# Minibinder design review: ribosomal processing cysteine protease Prp

The target was the ribosomal processing cysteine protease Prp from Spirochaetota.

Target sequence: MIRLSLRLRADGCLRGFSASGHAGTGPRGRDPLCAAVTVLLRTTARLLAAQPDLEVSGEAPAEGEMRLLLEPPPEKRKDWVRGVTATLVAGLADLDREFPGRLKLEVGEEGNGT

Starting binder: SKELLDAIYDFLFGGDDDDFDDEELLKLLEELVKQLPPEEQEEYNMVVNILKKVAEKIKDDEAVRKGFADFIKDVLAAVFMMLLDSADADDDS

Folding the sequences together gives this model.
């Protein structure tokens, strides 16, 4: 089971994520779902970390484990960050829908319920 | 094809990246994935299908499309680097 916890700020920008279990137990290429999740997470982390005006911290302490934290982006970058965030969230949600019981996806939103 | 690889090389390393929209980027990604070994194509075809669905959801939101397009570009660059790595492995004599 792949465990995914995403946290969004009230403005829809990604605050961070924690992910585990996306390496699978078999040889590489035997679990396309784990590989697709890995692509989505690595792309998000790599893309955000490459931005000189964003403050990103993250770690991948073991295969199939990844954490990321993004400080509040500058106002002028928030639309762009929301685009990256929406891509990640929608992509993971679609995988969760298509492969029931394979993902535990939790998306927490700051200001949700206020 | 050599024309596809040349276009992607110029896009990634040419420094000019403002002429492609997200639909064109997805088409390029889909074509580049076809160059991967068949066993690797399945996972990236899944990613392409996801990105197509996201494109439909945000098609009317110009403000967020740039972040989406850059997401696709990064996936494209990663696939391209995989193809380059495969070529280098074949030539390690």
């Amino acid at each position: 089971m792949i465990r995914l916890s995403l946290r969004l700020r009230a403005d829809g920008c990604l605050r961070g994520f924690s992910a585990s279990g996306h390496a699978g137990t078999g040889p590489r290429g035997r679990d396309p779902l784990c590989a697709a999740v890995t692509v989505l997470l690595r792309t998000t982390a790599r893309l955000l970390a490459a931005q000189p005006d964003l403050e990103v911290s993250g770690e991948a302490p073991a295969e199939g484990e990844m954490r990321l934290l993004l400080e509040p982006p500058p106002e002028k970058r928030k639309d762009w960050v929301r685009g990256v965030t929406a891509t990640l969230v929608a992509g993971l949600a679609d995988l969760d829908r298509e492969f029931p019981g394979r993902l535990k996806l939790e998306v927490g939103e700051e200001g949700n319920g206020t | 094809s050599k024309e596809l690889l040349d276009a992607i090389y110029d896009f990634l390393f040419g420094g000019d990246d403002d002429d492609f929209d997200d639909e064109e980027l997805l088409k390029l990604l889909e074509e580049l994935v076809k160059q991967l070994p068949p066993e690797e194509q399945e996972e990236y075809n899944m990613v392409v299908n996801i990105l197509k669905k996201v494109a439909e959801k945000i098609k009317d939101d110009e403000a967020v499309r740039k972040g989406f397009a850059d997401f696709i570009k990064d996936v494209l660059a990663a696939v391209f680097m995989m193809l380059l790595d495969s070529a280098d492995a074949d030539d390690d004599s």

All structures and binding effects described here are model predictions, and experiments might show something different.

## 1. I50Q and F68W

Together, I50Q and F68W were predicted to be harmful. In binder helix 3, Ile50 had rested against target Gly91 and Leu95; glutamine left Gly91 and hydrogen-bonded to target Glu98. In helix 4, Trp68 met target Thr87 as phenylalanine had. Binder Lys53 also stopped packing against target Asp94, so the hydrogen bond may not have repaid the lost packing.

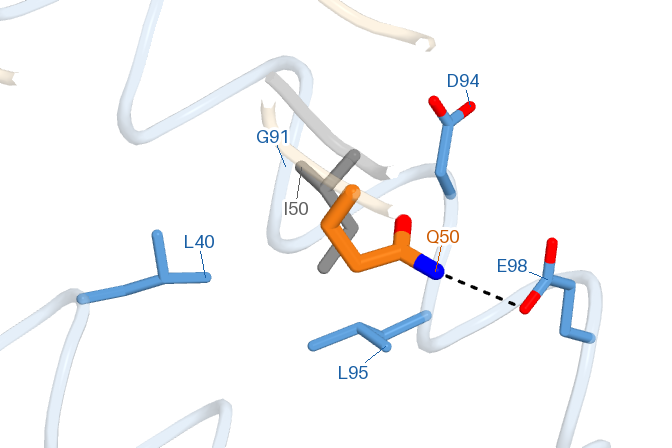
I50Q near target Gly91, Leu95 and Glu98, with the old side chain gray, the new one orange and target residues blue. Dashes in these pictures mark polar contacts in a single prediction; only those that persist from model to model count as bonds in the text.

## 2. I50K, A63K and K66V

The combination of I50K, A63K and K66V was predicted to be very harmful. The original side chains had contacted target Gly91 and Leu95, Asp79, and Trp80, respectively. The variant could not be placed reliably, leaving the cost of burying a lysine beside target Leu95 as only a possible explanation.

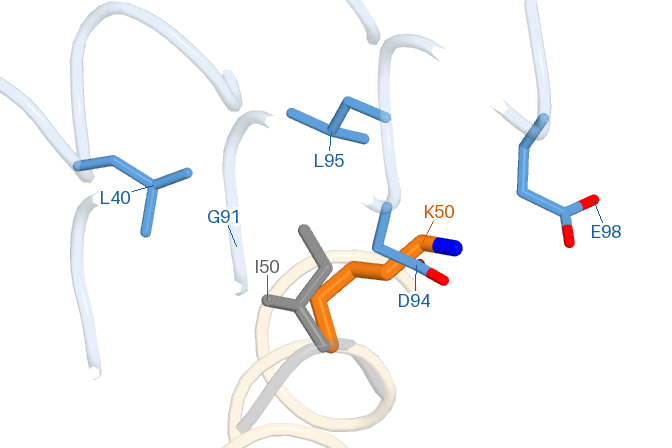
I50K laid onto the parent's pose, near target Gly91, Asp94 and Leu95.

## 3. I50V, L51N and K66M

Predictions marked I50V with L51N and K66M as strongly harmful. Binder Ile50 and Lys66 had been interface residues, whereas Leu51 only grazed target Thr87. No dependable binding geometry emerged. Asparagine tends to destabilize helices and might have weakened helix 3, but its effect was not isolated.

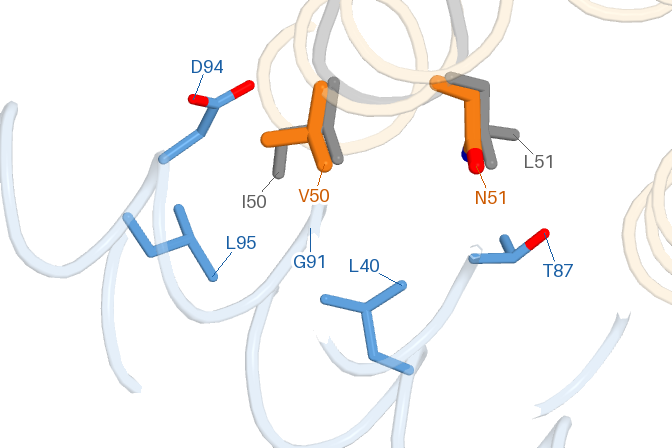
I50V and L51N with target Thr87, Gly91 and Leu95.

## 4. G67F and F68S

Pairing G67F with F68S was predicted to be highly harmful. Binder Gly67 had lightly touched target Leu47, Trp80, Gly83 and Val84. Its replacement leaned on Leu47, while Ser68 lost the contact with target Thr87. The binder shifted, gaining salt bridges to target Arg30 and Arg102 but losing some helix 3 packing, including against target Ala35 and Val39. Glycine's small size may have let helix 4 sit close.

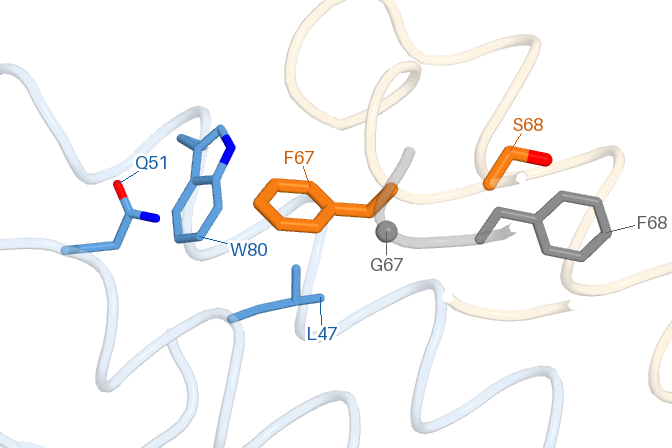
G67F and F68S near target Leu47, Gln51 and Trp80, with the old binder laid onto the new pose.

## 5. L51Y and K53Y

The variant carrying L51Y and K53Y was predicted to be very harmful to binding. It removed binder Lys53's salt bridges to target Asp94 and Glu98 and put a bulky ring where Leu51 had skimmed target Thr87. Losing the charge match was a plausible cause, although the modelled complex was too uncertain to show it.

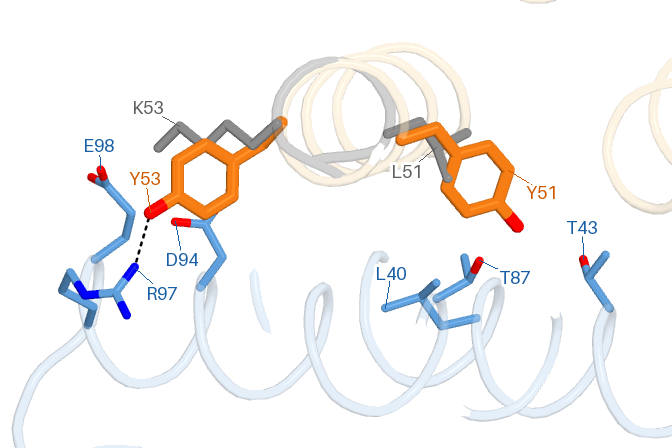
K53Y and L51Y with target Thr87, Asp94 and Glu98.

## 6. V47W and A78G

A severely harmful effect was predicted for V47W with A78G. Binder Val47 had fitted against target Ala36 and Val39, and Ala78 had just reached target Arg46. The new contacts could not be assigned with confidence. Tryptophan may have been too large for the valine's space, and glycine may have loosened helix 4.

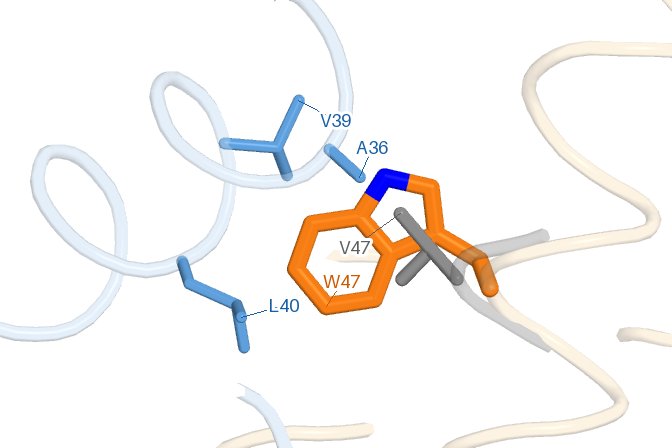
V47W beside target Ala36, Val39 and Leu40.

## 7. E39V, A63L and D74N

E39V, A63L and D74N were jointly predicted to be harmful. Binder position 39 had no stable target contact in either form, and Leu63 still met target Asp79. Asn74 stayed against target Thr43 but lacked aspartate's salt bridge to Arg46, a possible cost. Elsewhere, binder Val64 left target Arg82, and binder Lys57 approached the likewise positive target Arg97.

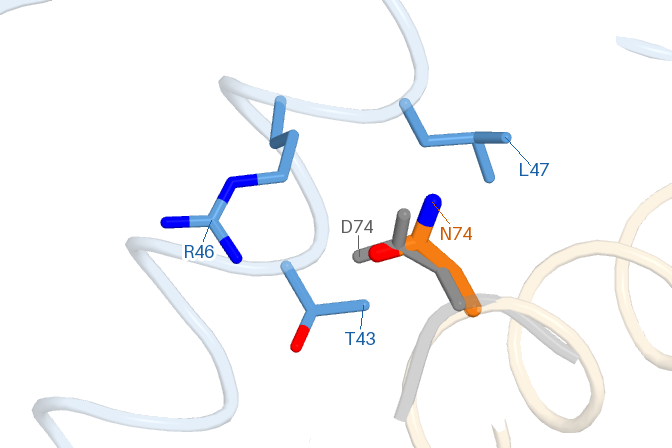
D74N beside target Thr43, Arg46 and Leu47.

## 8. I50V and A78E

Combining I50V and A78E was predicted to be helpful. Binder Val50 kept the contacts with target Gly91 and Leu95 and added Asp94. Where alanine had scarcely reached the target, Glu78 formed salt bridges with target Arg42 and Arg46. That charge pairing offered a likely reason, though neither mutation was tested alone. Both were carried forward in the new parent.

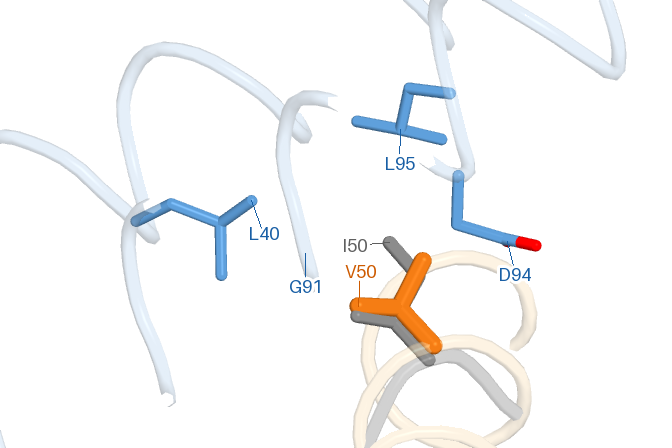
I50V beside target Gly91, Asp94 and Leu95.

## 9. E42K, K66Y and F68M

On this parent, E42K, K66Y and F68M were predicted to be harmful as a set. Their positions had packed against target Pro32, Trp80 and Thr87, respectively, and each contact became glancing. Binder Val50 also lost target Asp94. The pattern suggested a looser fit along both helices.

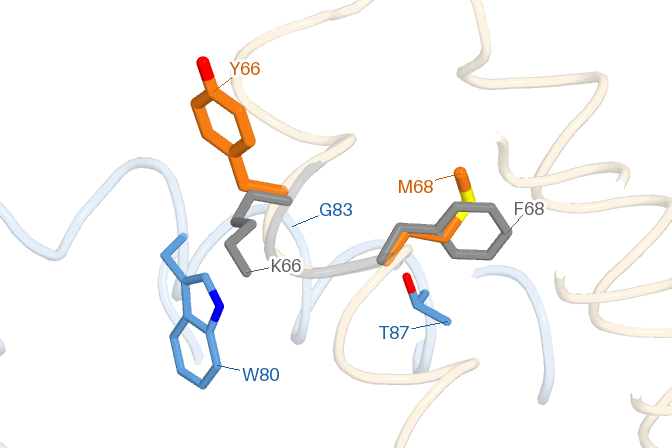
F68M and K66Y with target Trp80, Gly83 and Thr87.

## 10. E43T, I58L and V64K

A helpful effect was predicted for E43T, I58L and V64K. Binder Thr43 retained target Ala35 and added Ala36. Leu58 reached target Ala86, where isoleucine had made no lasting contact, and Lys64 added that same alanine while keeping target Arg82 and Gly83. Better coverage of these small nonpolar residues may explain the gain, which came although binder Val50 lost target Asp94. This variant became the parent.

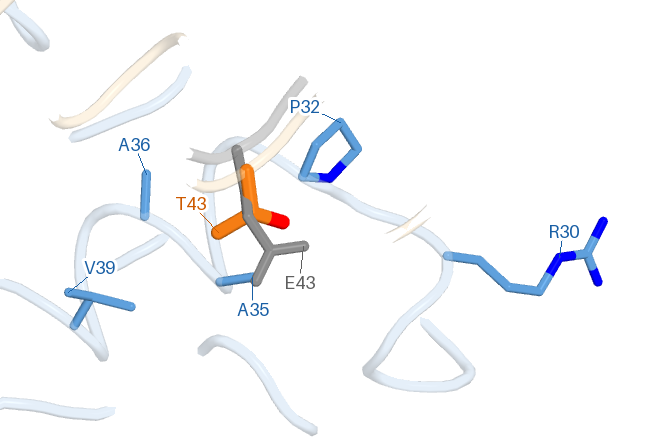
E43T near target Pro32, Ala35 and Ala36.

## 11. L51R, F68I and F71Y

Introducing L51R, F68I and F71Y was predicted to be very harmful. Binder Phe71 had nestled among target Leu40, Thr43, Thr44, Leu47 and Thr87. Tyrosine stayed there and hydrogen-bonded to Thr44 and the Leu40 backbone. Binder Arg51 pressed against target Thr87, while Ile68 traded that contact for target Gly83. Burying a hydroxyl and a charge may have cost more than the new bonds returned.

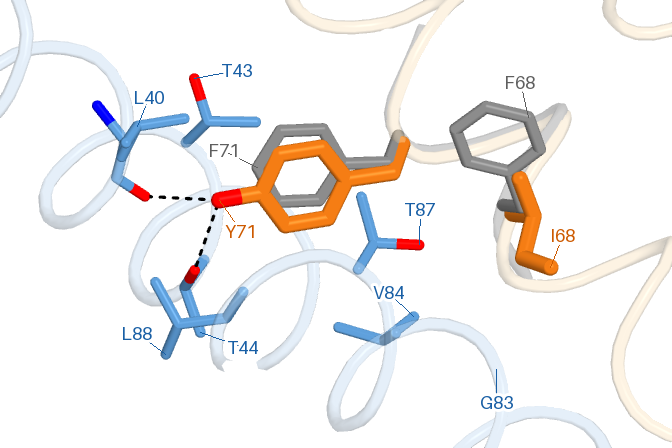
F71Y and F68I with target Leu40, Thr44, Gly83 and Thr87.

## 12. E40Q, M46I and D74M

E40Q, M46I and D74M were predicted to be harmless together, with no clear gain, so the parent stayed. Binder position 40 remained without a regular partner. Ile46 kept target Pro32 and Ala36 but lost methionine's reach to Leu33 and Phe99. Met74 exchanged the salt bridge for packing against target Arg46 and Leu47, keeping Thr43. That nonpolar contact, which Asn74 had lacked, may have compensated for the missing charge.

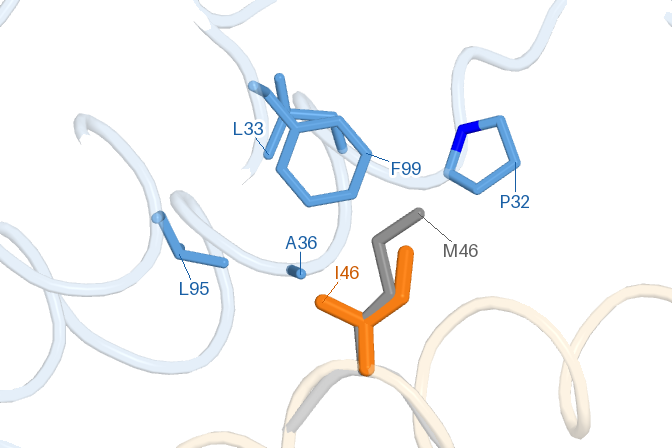
M46I with target Pro32, Leu33, Ala36 and Phe99.

## 13. Y44F, M46I and D74M

With Y44F alongside M46I and D74M, the predicted effect was essentially neutral. Binder Phe44 lay against target Val39 as tyrosine had, suggesting that the hydroxyl was dispensable. Ile46 and Met74 repeated their previous contacts. A salt bridge appeared between binder Glu39 and target Arg30 without an overall benefit, and the parent was kept.

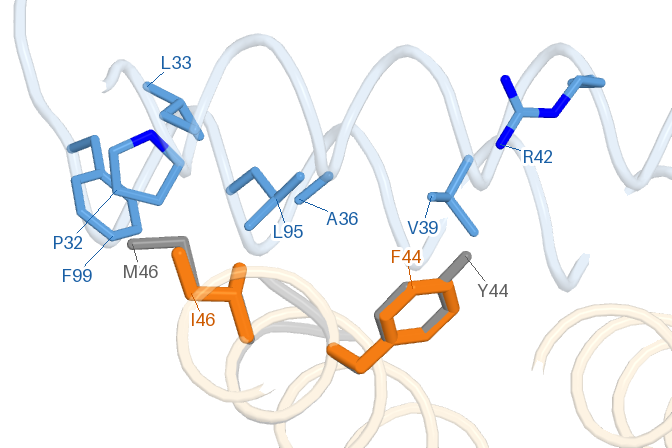
M46I and Y44F with target Pro32, Ala36, Val39 and Phe99.

## 14. M46I, A63S and D74M

The set M46I, A63S and D74M was predicted to be harmless, about level with the parent, and was not adopted. Binder Ser63 preserved alanine's contact with target Asp79, as might be expected of another small residue. Ile46 again covered less of the target, while Met74 lay along target Thr43, Arg46 and Leu47.

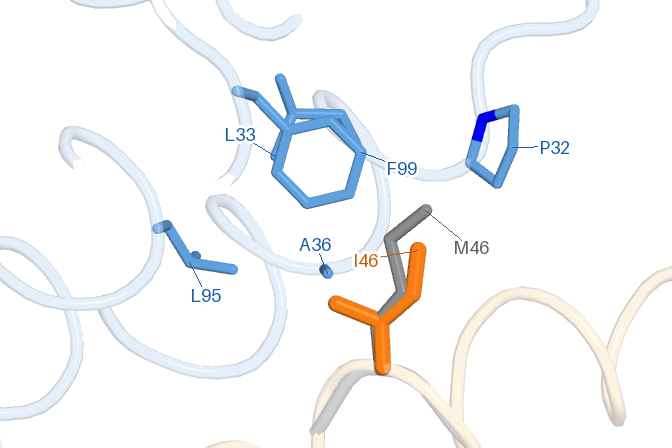
M46I near target Leu33, Ala36 and Phe99.

## 15. F68M and F71L

Making both F68M and F71L was predicted to be harmful. Binder Met68 maintained contact with target Thr87, but Leu71 fell short of target Leu40. Binder Asp74 lost its salt bridge to target Arg46, and binder Lys53 its packing against target Asp94. The aromatic rings may have helped seat the wider interface.

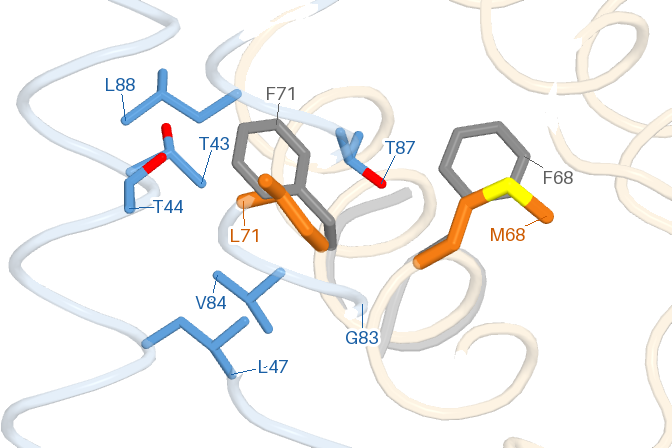
F71L and F68M with target Thr43, Thr44, Leu47 and Thr87.

## 16. A63S, D74M and M81E

Little net change was predicted from A63S, D74M and M81E. Binder Ser63 and Met74 made the same contacts as before. Glu81 formed a salt bridge with target Arg46, whereas methionine had held no consistent contact. Because binder Glu78 already paired with that arginine, another acid may have added little. The parent was retained.

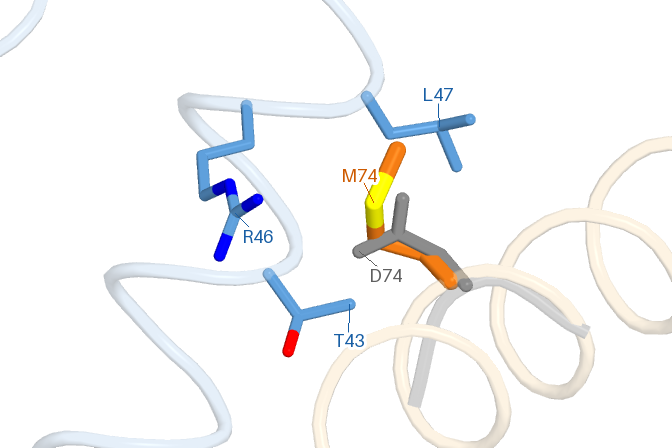
D74M beside target Thr43, Arg46 and Leu47.

## 17. F71D and D74N

For F71D with D74N, the prediction was strongly harmful. The mutations removed the binder's ring between target Leu40 and Leu47, along with a charged partner for target Arg46. No trustworthy pose resulted, but aspartate would probably be costly to bury in the space phenylalanine had filled.

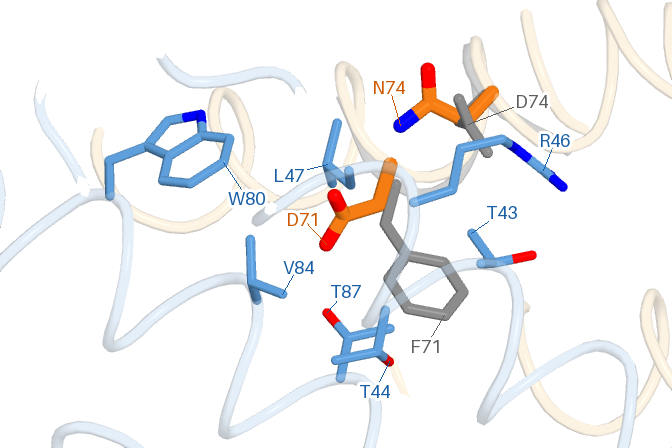
F71D and D74N laid onto the parent's pose, near target Thr43, Arg46 and Leu47.

## 18. F71L and V75N

F71L plus V75N was predicted to be harmful. Binder Leu71 lost target Leu40 and Thr44, while Asn75 remained against target Thr43, putting an amide where valine had been. As in variant 15, the smaller side chain at binder position 71 may have underfilled its site, though the accompanying mutation could have contributed.

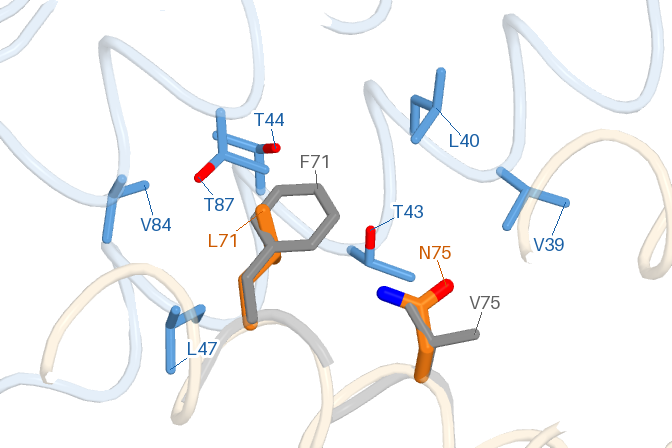
F71L and V75N with target Leu40, Thr43, Thr44 and Leu47.

## Final design

Variant 10 was the best overall, carrying E43T, I50V, I58L, V64K and A78E. It was predicted to be far better than the starting binder, with a confidently modelled interface.

Final binder: SKELLDAIYDFLFGGDDDDFDDEELLKLLEELVKQLPPEEQETYNMVVNVLKKVAEKLKDDEAKRKGFADFIKDVLAEVFMMLLDSADADDDS

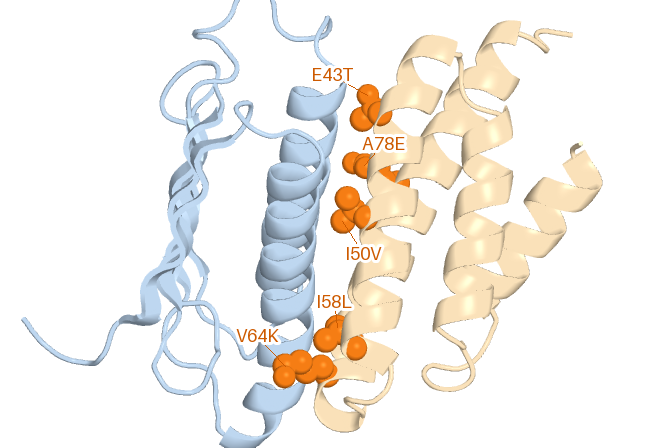
The final complex, with the target pale blue, the binder pale orange and side chains that differ from the start as orange spheres.

## What this target wants from a binder

The predictions favored a largely nonpolar face on helices 3 and 4, bordered by complementary charges. Since mutations always came in groups, individual preferences remain inferences.

At the center, they favored binder Phe71 between target Leu40 and Leu47, Phe68 against target Thr87, and a compact Gly67. Along helix 3, modest side chains fitted: binder Thr43 and Val47 around target Ala36, Val50 over target Gly91 and Leu95, and Val54 by target Ala90. Binder Leu58 and Lys64 covered target Ala86, while binder Lys66 and Asp70 engaged target Trp80.

At the edges, the predictions favored positive Lys53 opposite target Asp94 and Glu98, and negative Glu78 opposite target Arg42 and Arg46. Binder position 74 accepted aspartate or methionine, and alongside that methionine, Phe44, Ile46 and Ser63 were tolerated.

They disfavored variants with bulky rings at binder positions 47 or 67, polar residues at 50 or 51, asparagine at 74, or replacements of Lys53, Lys66, Phe68 or Phe71. New hydrogen bonds or salt bridges did not rescue variants that disturbed the central packing.